Engineer: The target is a RapZ-like N-terminal domain-containing protein from Gammaproteobacteria.

Target sequence: MKLTIISGRSGSGKSTVLHILEDRGYYCIDNLPASLLHSLANRVFTDETTIPNVAVSIDARNISADLEQVPNILNDLKEKKLPIEIIFLDANSQTLLKRFSESRRKHPLSDENIGLKEAIDKESELLNPFR

Starting minibinder: QPYIYIWIYNGVNEESIKETYSLIYDIVERLIKEEKEEEEEEDEYATYIVRLNVEYYPNFGGDSGGDVLPFQVTIERN

This is the structural model for those sequences.
């Protein structure tokens, strides 16, 4: 049993990875609050019941203060020798800009004051703890 | 240029690595298919850069942890 954490910038394919893992029998949780990561890991690794492999996505939809704690949580899990896998999906900003422009999907960090390109670039900074 | 970064900590063995490679190829294949469905402009080939970092893979030079050399997955568009 292992815990797989999927992250990446918007438009990079995180949902596709979750679907693939679900097809492979993983129990998948989309958009896990990062503050819950430690509690989830403790439950799945110490529960005596049979639990399948678990996959969660954690990305820029989280509160930034919670994302800042991810390195500490990951270090704790690694020191406990728990089997952790991180899959980070990305693309250069030009590729992501093209994908959003053509699909006309709203970027989670964009608003009336933050344009698409700035949002894509800001997302890279927010997700740096996963890299 | 799209990228896939994978970091594997603990529980690494030959079988889990083989599963990881299988997963990488499945991801790339499906992402390329989805690009074709969402975008009308297509190159003949699509290439993903994969960076795989593995802790404690015994056949890669000990327990120091290390990168598998970055590699590219290139799939021809139909």
């Amino acid at each position: 049993m292992k815990l797989t954490i999927i992250s990446g910038r918007s438009g990079s394919g995180k949902s596709t990875v979750l679907h693939i893992l679900e097809d492979r029998g993983y129990y998948c949780i989309d958009n896990l609050p990062a503050s819950l990561l430690h509690s989830l890991a403790n439950r799945v690794f110490t529960d005596e019941t049979t639990i399948p492999n678990v996959a969660v996505s954690i990305d820029a939809r989280n509160i930034s203060a919670d994302l800042e704690q991810v390195p500490n949580i990951l270090n704790d899990l690694k020191e406990k020798k728990l089997p952790i896998e991180i899959i980070f999906l990305d693309a250069n900003s030009q590729t992501l800009l093209k994908r959003f422009s053509e699909s006309r999907r709203k970027h989670p960090l964009s608003d009336e004051n933050i344009g698409l390109k700035e949002a894509i670039d800001k997302e890279s900074e927010l997700l740096n703890p996963f890299r | 240029q799209p990228y896939i970064y994978i970091w594997i900590y603990n529980g690494v063995n030959e079988e889990s690595i083989k599963e990881t490679y299988s997963l990488i190829y499945d991801i790339v294949e499906r992402l390329i298919k989805e690009e074709k469905e969402e975008e009308e402009e297509e190159d003949e080939y699509a290439t993903y850069i994969v960076r795989l970092n593995v802790e404690y893979y015994p056949n890669f030079g000990g327990d120091s942890g290390g990168d598998v050399l970055p590699f590219q997955v290139t799939i021809e568009r139909n």

Analyst: Every structure and outcome here is computed, not measured.

Engineer: The first mutant is Asn10→Asp. This binder loop residue hydrogen-bonds to the backbone of target Lys78 and Leu82 and rests against Lys81 and Leu82. What happens?

Analyst: Predicted binding is reduced. Asp10 only grazes the two lysines, and binder Tyr3 loses contact with target Ala91. Aspartate cannot donate hydrogen bonds, and its charge probably sits poorly near backbone carbonyls. Asn10 stays.

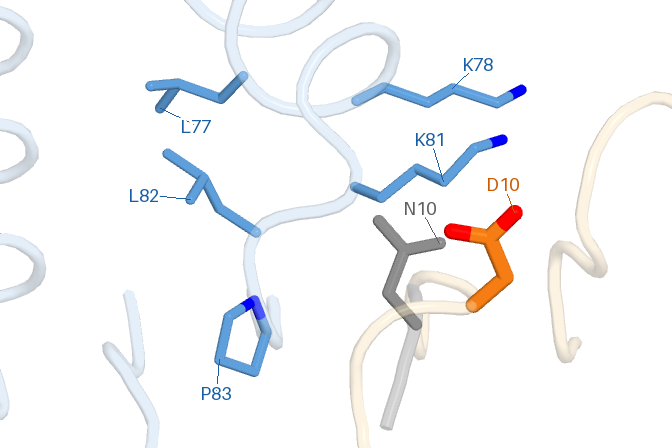
Asn10→Asp near target Lys78, Lys81 and Leu82, with the old side chain gray, the new one orange and target residues blue. These views use one predicted model apiece and draw its polar contacts as dashes; the text follows the consensus of the predictions, so the two can differ.

Engineer: What about Glu38→Ala in the binder's first helix, with Ser64→Asp in a loop? Neither original residue has a consistent target contact.

Analyst: Predicted binding is improved, making this the best design so far. Ala38 stays clear of the target, Asp64 brushes target Lys81, and binder Tyr9 gains contact with target Ile86. An acid near a lysine might help, but neither edit can take the credit alone.

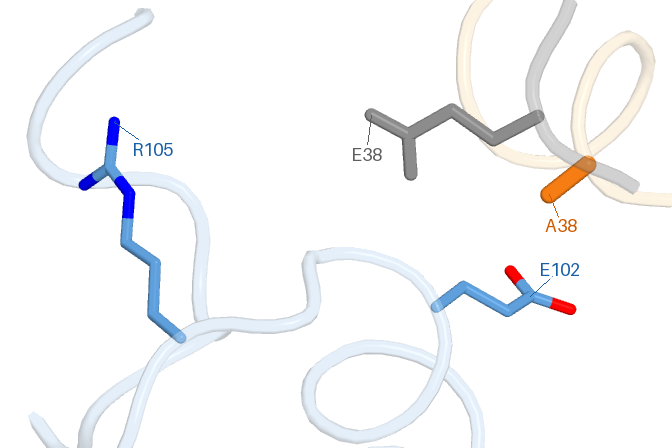
Glu38→Ala with target Glu102 and Arg105.

Engineer: With both carried forward, how does Val68→Ala fare? The valine is in the binder's third strand and does not reliably touch the target.

Analyst: The mutant is less likely to bind, by the model. Ala68 is also off the interface, so contacts don't explain this. Valine favors strands more than alanine does and may support the fold, so it remains.

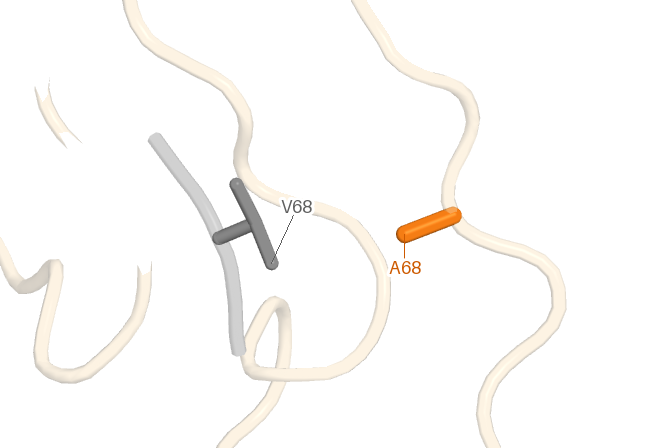
Val68→Ala, with the old binder overlaid on the new pose and no target residue close enough to draw.

Engineer: Binder Arg30, in the first helix, lies against target Thr16 and Ile20. What does Arg30→Phe do?

Analyst: Predicted binding is much weaker. Phe30 keeps Thr16 but loses Ile20. New hydrogen bonds from binder Glu19 and Thr20 to target Tyr26 and Glu85 do not compensate. A long, flexible, positive side chain probably suits this surface, near target Asp23, better than a rigid ring. Arg30 is kept.

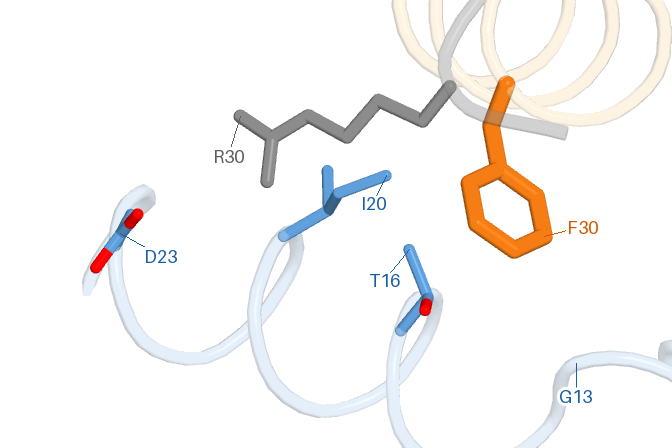
Arg30→Phe with target Gly13, Thr16, Ile20 and Asp23.

Engineer: In the same helix, Leu23 nestles against target Leu21 and Arg24. And Leu23→Gly?

Analyst: Predicted binding is sharply reduced, and the model cannot place the binder with confidence, so there are no new contacts to trust. Glycine removes a hydrophobic side chain and tends to destabilize helices, and either could be responsible. The leucine stays.

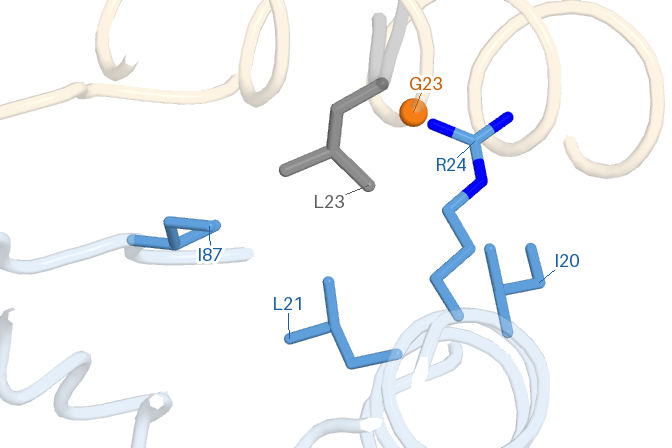
Leu23→Gly with target Ile20, Leu21, Arg24 and Ile87.

Engineer: Binder Ala38 has no regular partner on the target. What comes of Ala38→Lys?

Analyst: This mutant is far less likely to bind, by the model. Lys38 brings a positive charge close to target Arg99, so repulsion is the likely cause. A position that touches nothing can still reach the target once its side chain grows. Ala38 is retained.

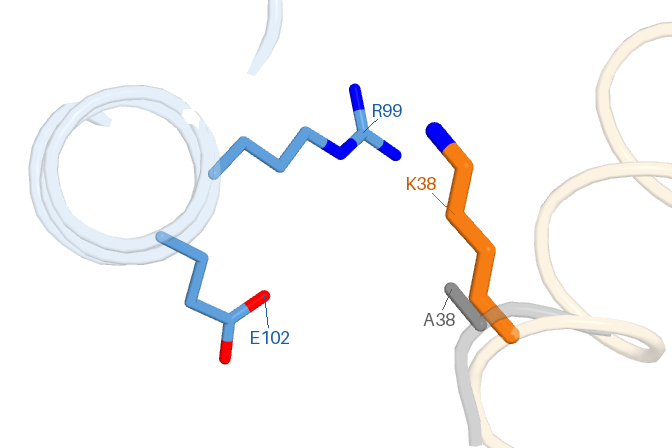
Ala38→Lys with target Arg99 and Glu102.

Engineer: Now take Tyr5→Phe with Ile8→Arg, in the binder's first strand. Tyr5 pairs backbone to backbone with target Phe88, while Ile8 only skims Ile84 and Glu85.

Analyst: Predicted binding is weaker, so neither is adopted. Phe5 keeps the backbone pairing and touches target Arg131. Arg8 forms a salt bridge with target Glu85 but also approaches Lys2. That repulsion or the missing tyrosine hydroxyl could be the cost, and this mutant cannot separate them.

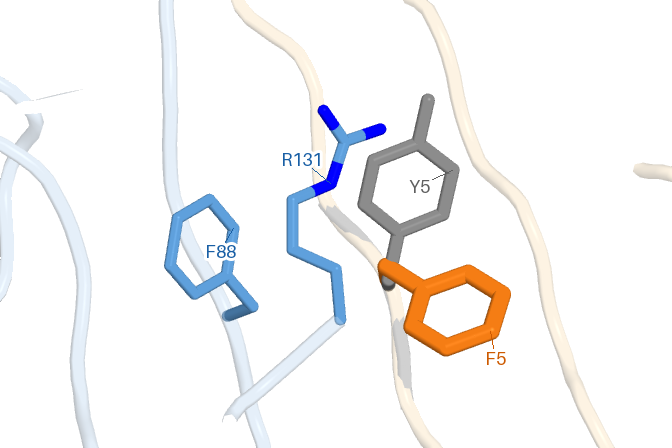
Tyr5→Phe with target Phe88 and Arg131.

Engineer: How about Ser22→Ala with Glu34→Gln, in the first helix? Ser22 hydrogen-bonds to target Arg24 through both backbone and side chain. Glu34 leans on target Thr16 and hydrogen-bonds to it.

Analyst: Predicted binding is greatly reduced, and both originals stay. Ala22 holds Arg24 through its backbone only, while Gln34 preserves the Thr16 contacts. The lost serine hydrogen bond is a plausible cause, but so is the lost negative charge at position 34.

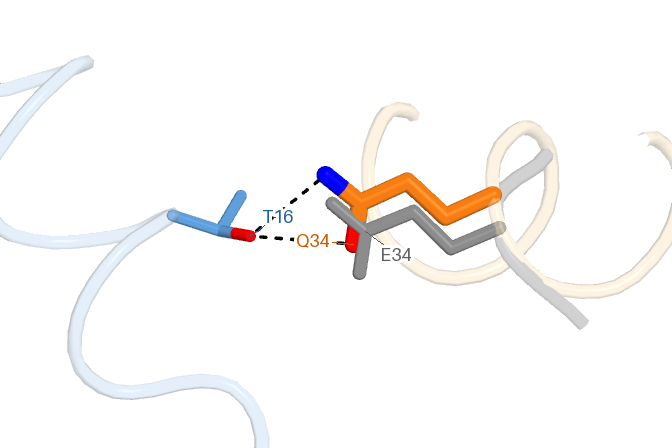
Glu34→Gln with target Thr16.

Engineer: Pro70, in the binder's third strand, makes no lasting contact with the target. What does Pro70→Ser give?

Analyst: Predicted binding is stronger, and Ser70 joins the best design so far. It doesn't engage the target either, though binder Glu19 gains a hydrogen bond to target Tyr26. The effect is presumably indirect: serine supplies the backbone NH that proline lacks, which may make for a more regular strand.

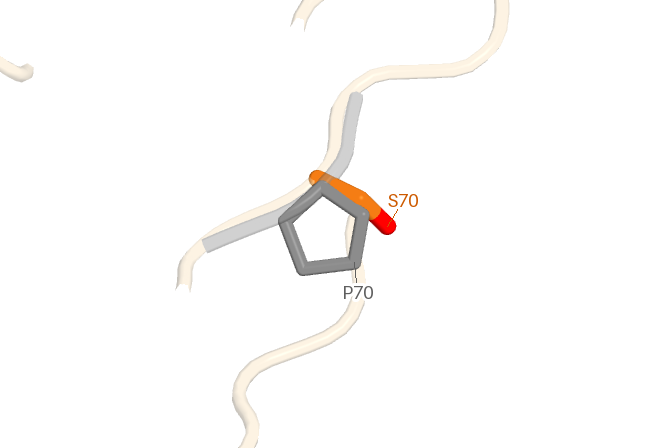
Pro70→Ser, with no target residue near enough to be shown.

Engineer: Back in the first strand, consider Ile4→Trp with Ile8→Val. Ile4 sits against target Leu89, and Ile8 lightly touches Ile84 and Glu85.

Analyst: The model makes this mutant less likely to bind, so both isoleucines remain. The pose shifts, with Trp4 against target Arg99 and Val8 against Glu85 and Ile87. Target Asp90 now pairs with the backbone of binder Tyr5 instead of Tyr3. The bulky tryptophan may push the strand out of register, though its effect isn't isolated.

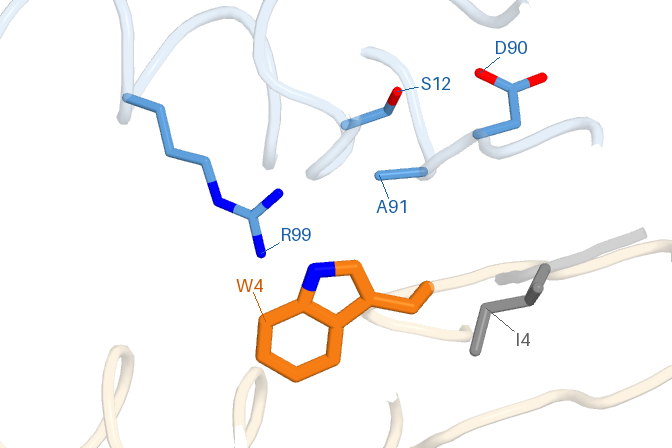
Ile4→Trp with target Ser12, Asp90, Ala91 and Arg99, the old binder overlaid on the new pose.

Engineer: And Tyr5→Phe with Tyr9→Ile? Tyr5 pairs with and lies against target Phe88. Tyr9 pairs with the backbone of target Ile84 and covers Lys78, Ile84 and Ile86.

Analyst: Predicted binding is reduced, and the tyrosines stay. Phe5 only grazes Phe88, and Ile9 only grazes Ile84. Binder Tyr3 and Ile6 lose contacts too, so the strand appears to loosen. Tyr9's broad ring may be needed, but both mutants containing Phe5 fare worse, so either edit could be responsible.

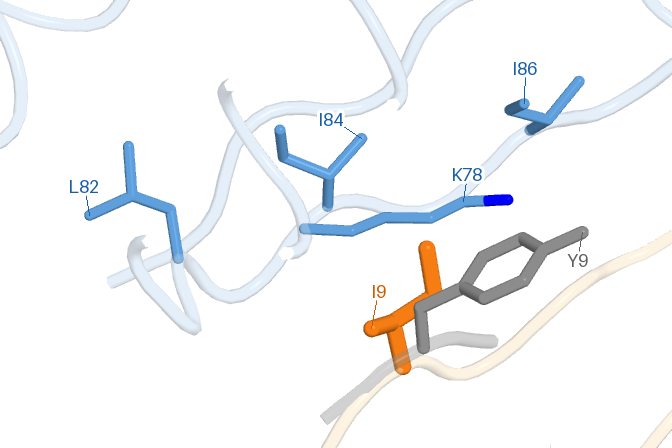
Tyr9→Ile with target Lys78, Leu82, Ile84 and Ile86.

Engineer: Ile27, in the binder's first helix, fits against target Val17 and Ile20. What is the result of Ile27→Tyr?

Analyst: Predicted binding is far weaker. Tyr27 keeps Val17, reaches target Leu89 and hydrogen-bonds to the backbone of Ser12, but gives up Ile20. Further off, binder Asn10 loses its hydrogen bonds to the target. The ring is probably too large for this hydrophobic site and disturbs the fit elsewhere. Ile27 is kept.

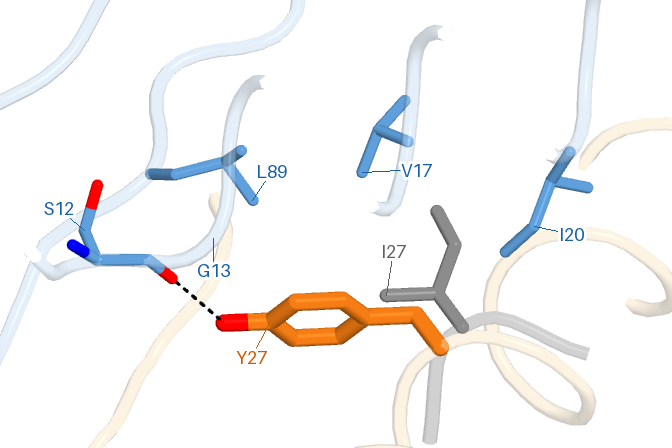
Ile27→Tyr with target Ser12, Gly13, Val17, Ile20 and Leu89.

Engineer: What about Ile8→Gln alone, given the isoleucine's light contact with target Ile84 and Glu85?

Analyst: Predicted binding is essentially unchanged. Gln8 rests on Glu85 and hydrogen-bonds to it, while binder Tyr9 loses target Ile86 and binder Glu19 loses its links to target Lys2 and Tyr26. The gains and losses may cancel. Ile8 stays, though the position tolerates a neutral polar residue.

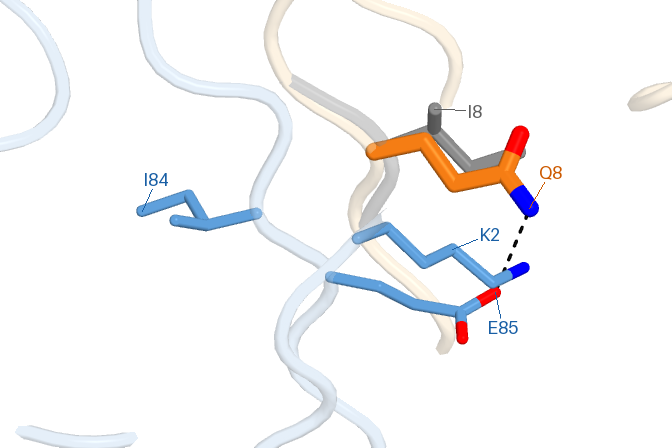
Ile8→Gln with target Lys2, Ile84 and Glu85.

Engineer: Ala38→Glu restores the starting residue where the alanine has no regular target contact. How does it compare?

Analyst: There is no clear change in predicted binding, so Ala38 remains. Glu38 forms a salt bridge with target Arg99 and binder Trp7 gains target Arg131, but binder Ile4 loses Leu89. With alanine and glutamate comparable and lysine much worse, avoiding positive charge seems to matter more here than making a salt bridge.

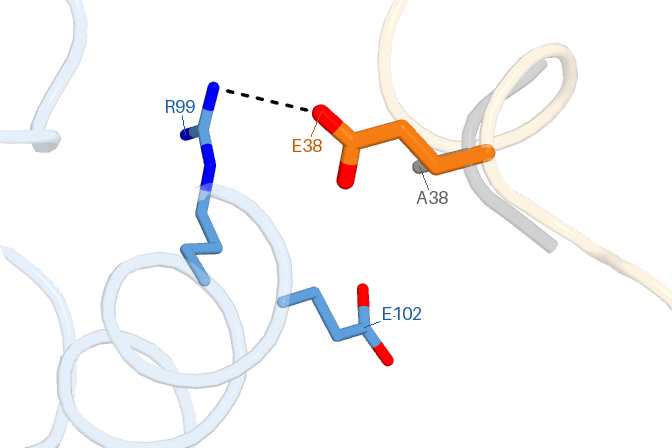
Ala38→Glu with target Arg99 and Glu102.

Engineer: Binder Trp7 pairs its backbone with target Ile86. What happens with Trp7→Phe?

Analyst: The mutant is about as likely to bind, by the model. Phe7 keeps the pairing and lies against target Ile86 and Arg131. Backbone hydrogen bonds don't require a particular side chain, and the smaller ring apparently covers enough surface. Trp7 carries on.

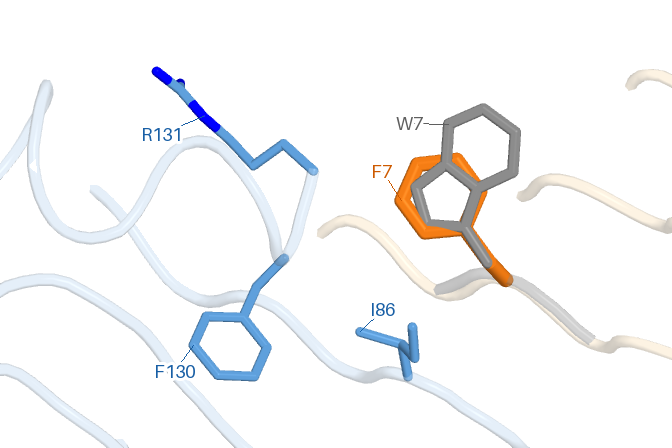
Trp7→Phe with target Ile86, Phe130 and Arg131.

Engineer: At the start of that strand, Pro2 just brushes target Asp90, Ala91 and Arg99. What does Pro2→Met do?

Analyst: Predicted binding is improved, so this becomes the best design so far. Met2 touches the same residues just as lightly. However, binder Gln1 trades a hydrogen bond to target Thr95 for backbone pairing with Asn92, and binder Tyr5 now contacts and hydrogen-bonds to target Arg131. Removing proline's rigid ring may let the strand settle along the target.

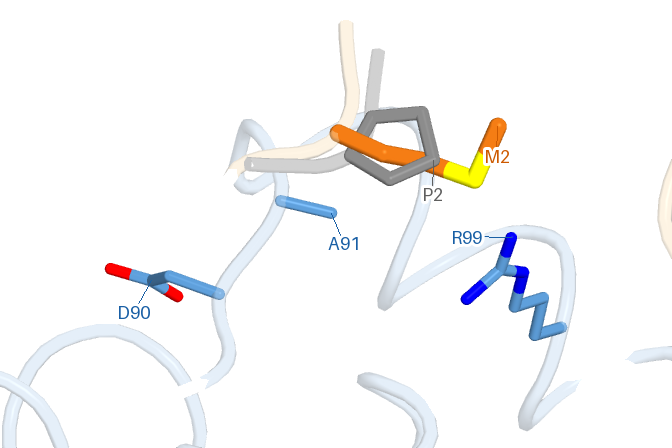
Pro2→Met with target Asp90, Ala91 and Arg99.

Engineer: With Met2 in place, how does Asn10→Ser fare? Asn10 still hydrogen-bonds to the backbone of target Lys78 and Leu82 and touches Lys81 and Leu82.

Analyst: Predicted binding stays about level, and Asn10 is kept. Ser10 retains only the Lys81 contact, and binder Tyr5 loses target Arg131. The asparagine's hydrogen bonds thus seem dispensable, which suggests that aspartate's problem here is its charge.

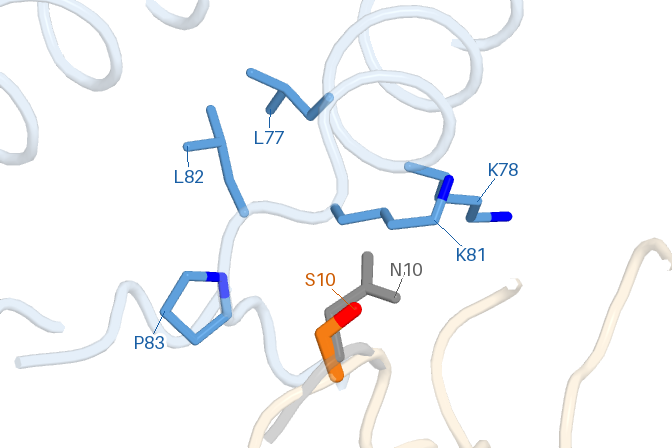
Asn10→Ser with target Leu77, Lys78, Lys81, Leu82 and Pro83.

Engineer: Gly66, in a binder loop, makes only glancing contact with target Lys81. And Gly66→Asp?

Analyst: Predicted binding is effectively the same. Asp66 forms a salt bridge with Lys81, but an exposed ion pair competes with water and may add little. Gly66 stays.

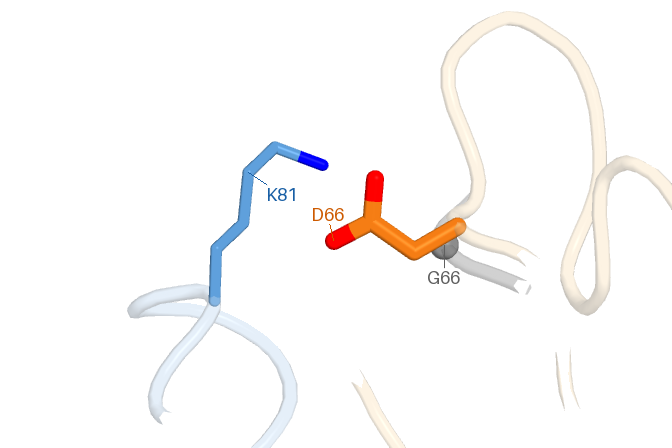
Gly66→Asp with target Lys81.

Engineer: Nearby, binder Asp64 now hydrogen-bonds through its backbone to target Lys81. What about Asp64→Asn?

Analyst: The model shows no real difference in predicted binding. Asn64 keeps that hydrogen bond, although binder Tyr5 no longer rests against target Arg131. The negative charge appears unnecessary in this design, as fits a contact made by the backbone. Asp64 is retained.

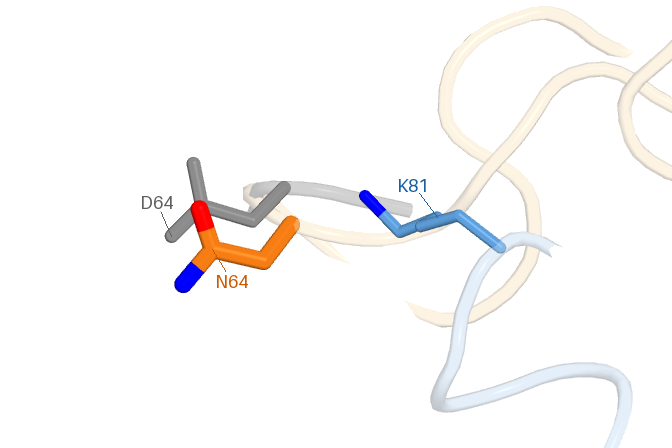
Asp64→Asn with target Lys81.

Engineer: Which design is best overall?

Analyst: The one carrying Pro2→Met, Glu38→Ala, Ser64→Asp and Pro70→Ser. Its predicted binding is much stronger than the starting design's, and its interface is modelled with confidence.

Final sequence: QMYIYIWIYNGVNEESIKETYSLIYDIVERLIKEEKEAEEEEDEYATYIVRLNVEYYPNFGGDDGGDVLSFQVTIERN

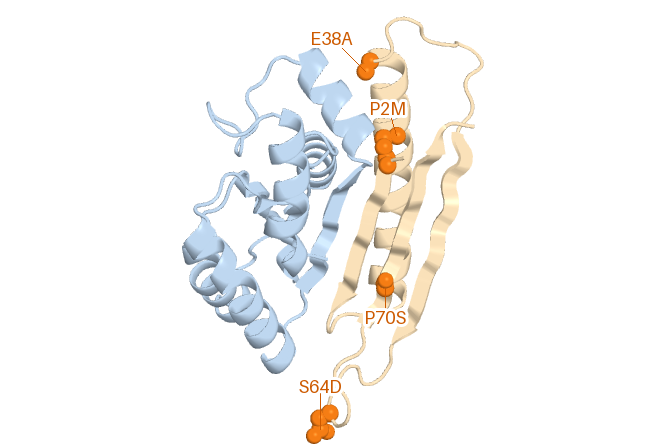
The whole final complex, with the target pale blue, the binder pale orange and side chains that differ from the start as orange spheres.

Engineer: So what does this target want from a binder?

Analyst: The predictions favor a strand and a helix working together. Binder residues 1, 3, 5, 7 and 9 pair their backbones with target Asn92, Asp90, Phe88, Ile86 and Ile84. They favor keeping Tyr5, Tyr9 and a compact Ile4, though the evidence comes from paired edits. Position 7 accepts tryptophan or phenylalanine, position 8 isoleucine or glutamine, and position 10 asparagine or serine, but not aspartate.

On the helix, the predictions favor medium-sized aliphatic side chains, Leu23 and Ile27, against target Val17, Ile20 and Leu21, with Arg30 across Thr16 and Ile20. Ser22 and Glu34, which hydrogen-bond to target Arg24 and Thr16, are best left as a pair. Binder Asp26, Glu35 and Glu39 form salt bridges with target Arg24, Arg99 and Lys98, though no mutant tests them.

The model disfavors glycine at 23, aromatic rings at 27 or 30, and positive charge at 38, while extra salt bridges at 38 or 66 bring no clear gain. Beyond the main contacts, it favors residues that seem to support the binder's strands: valine kept at 68, and methionine at 2 and serine at 70 in place of proline.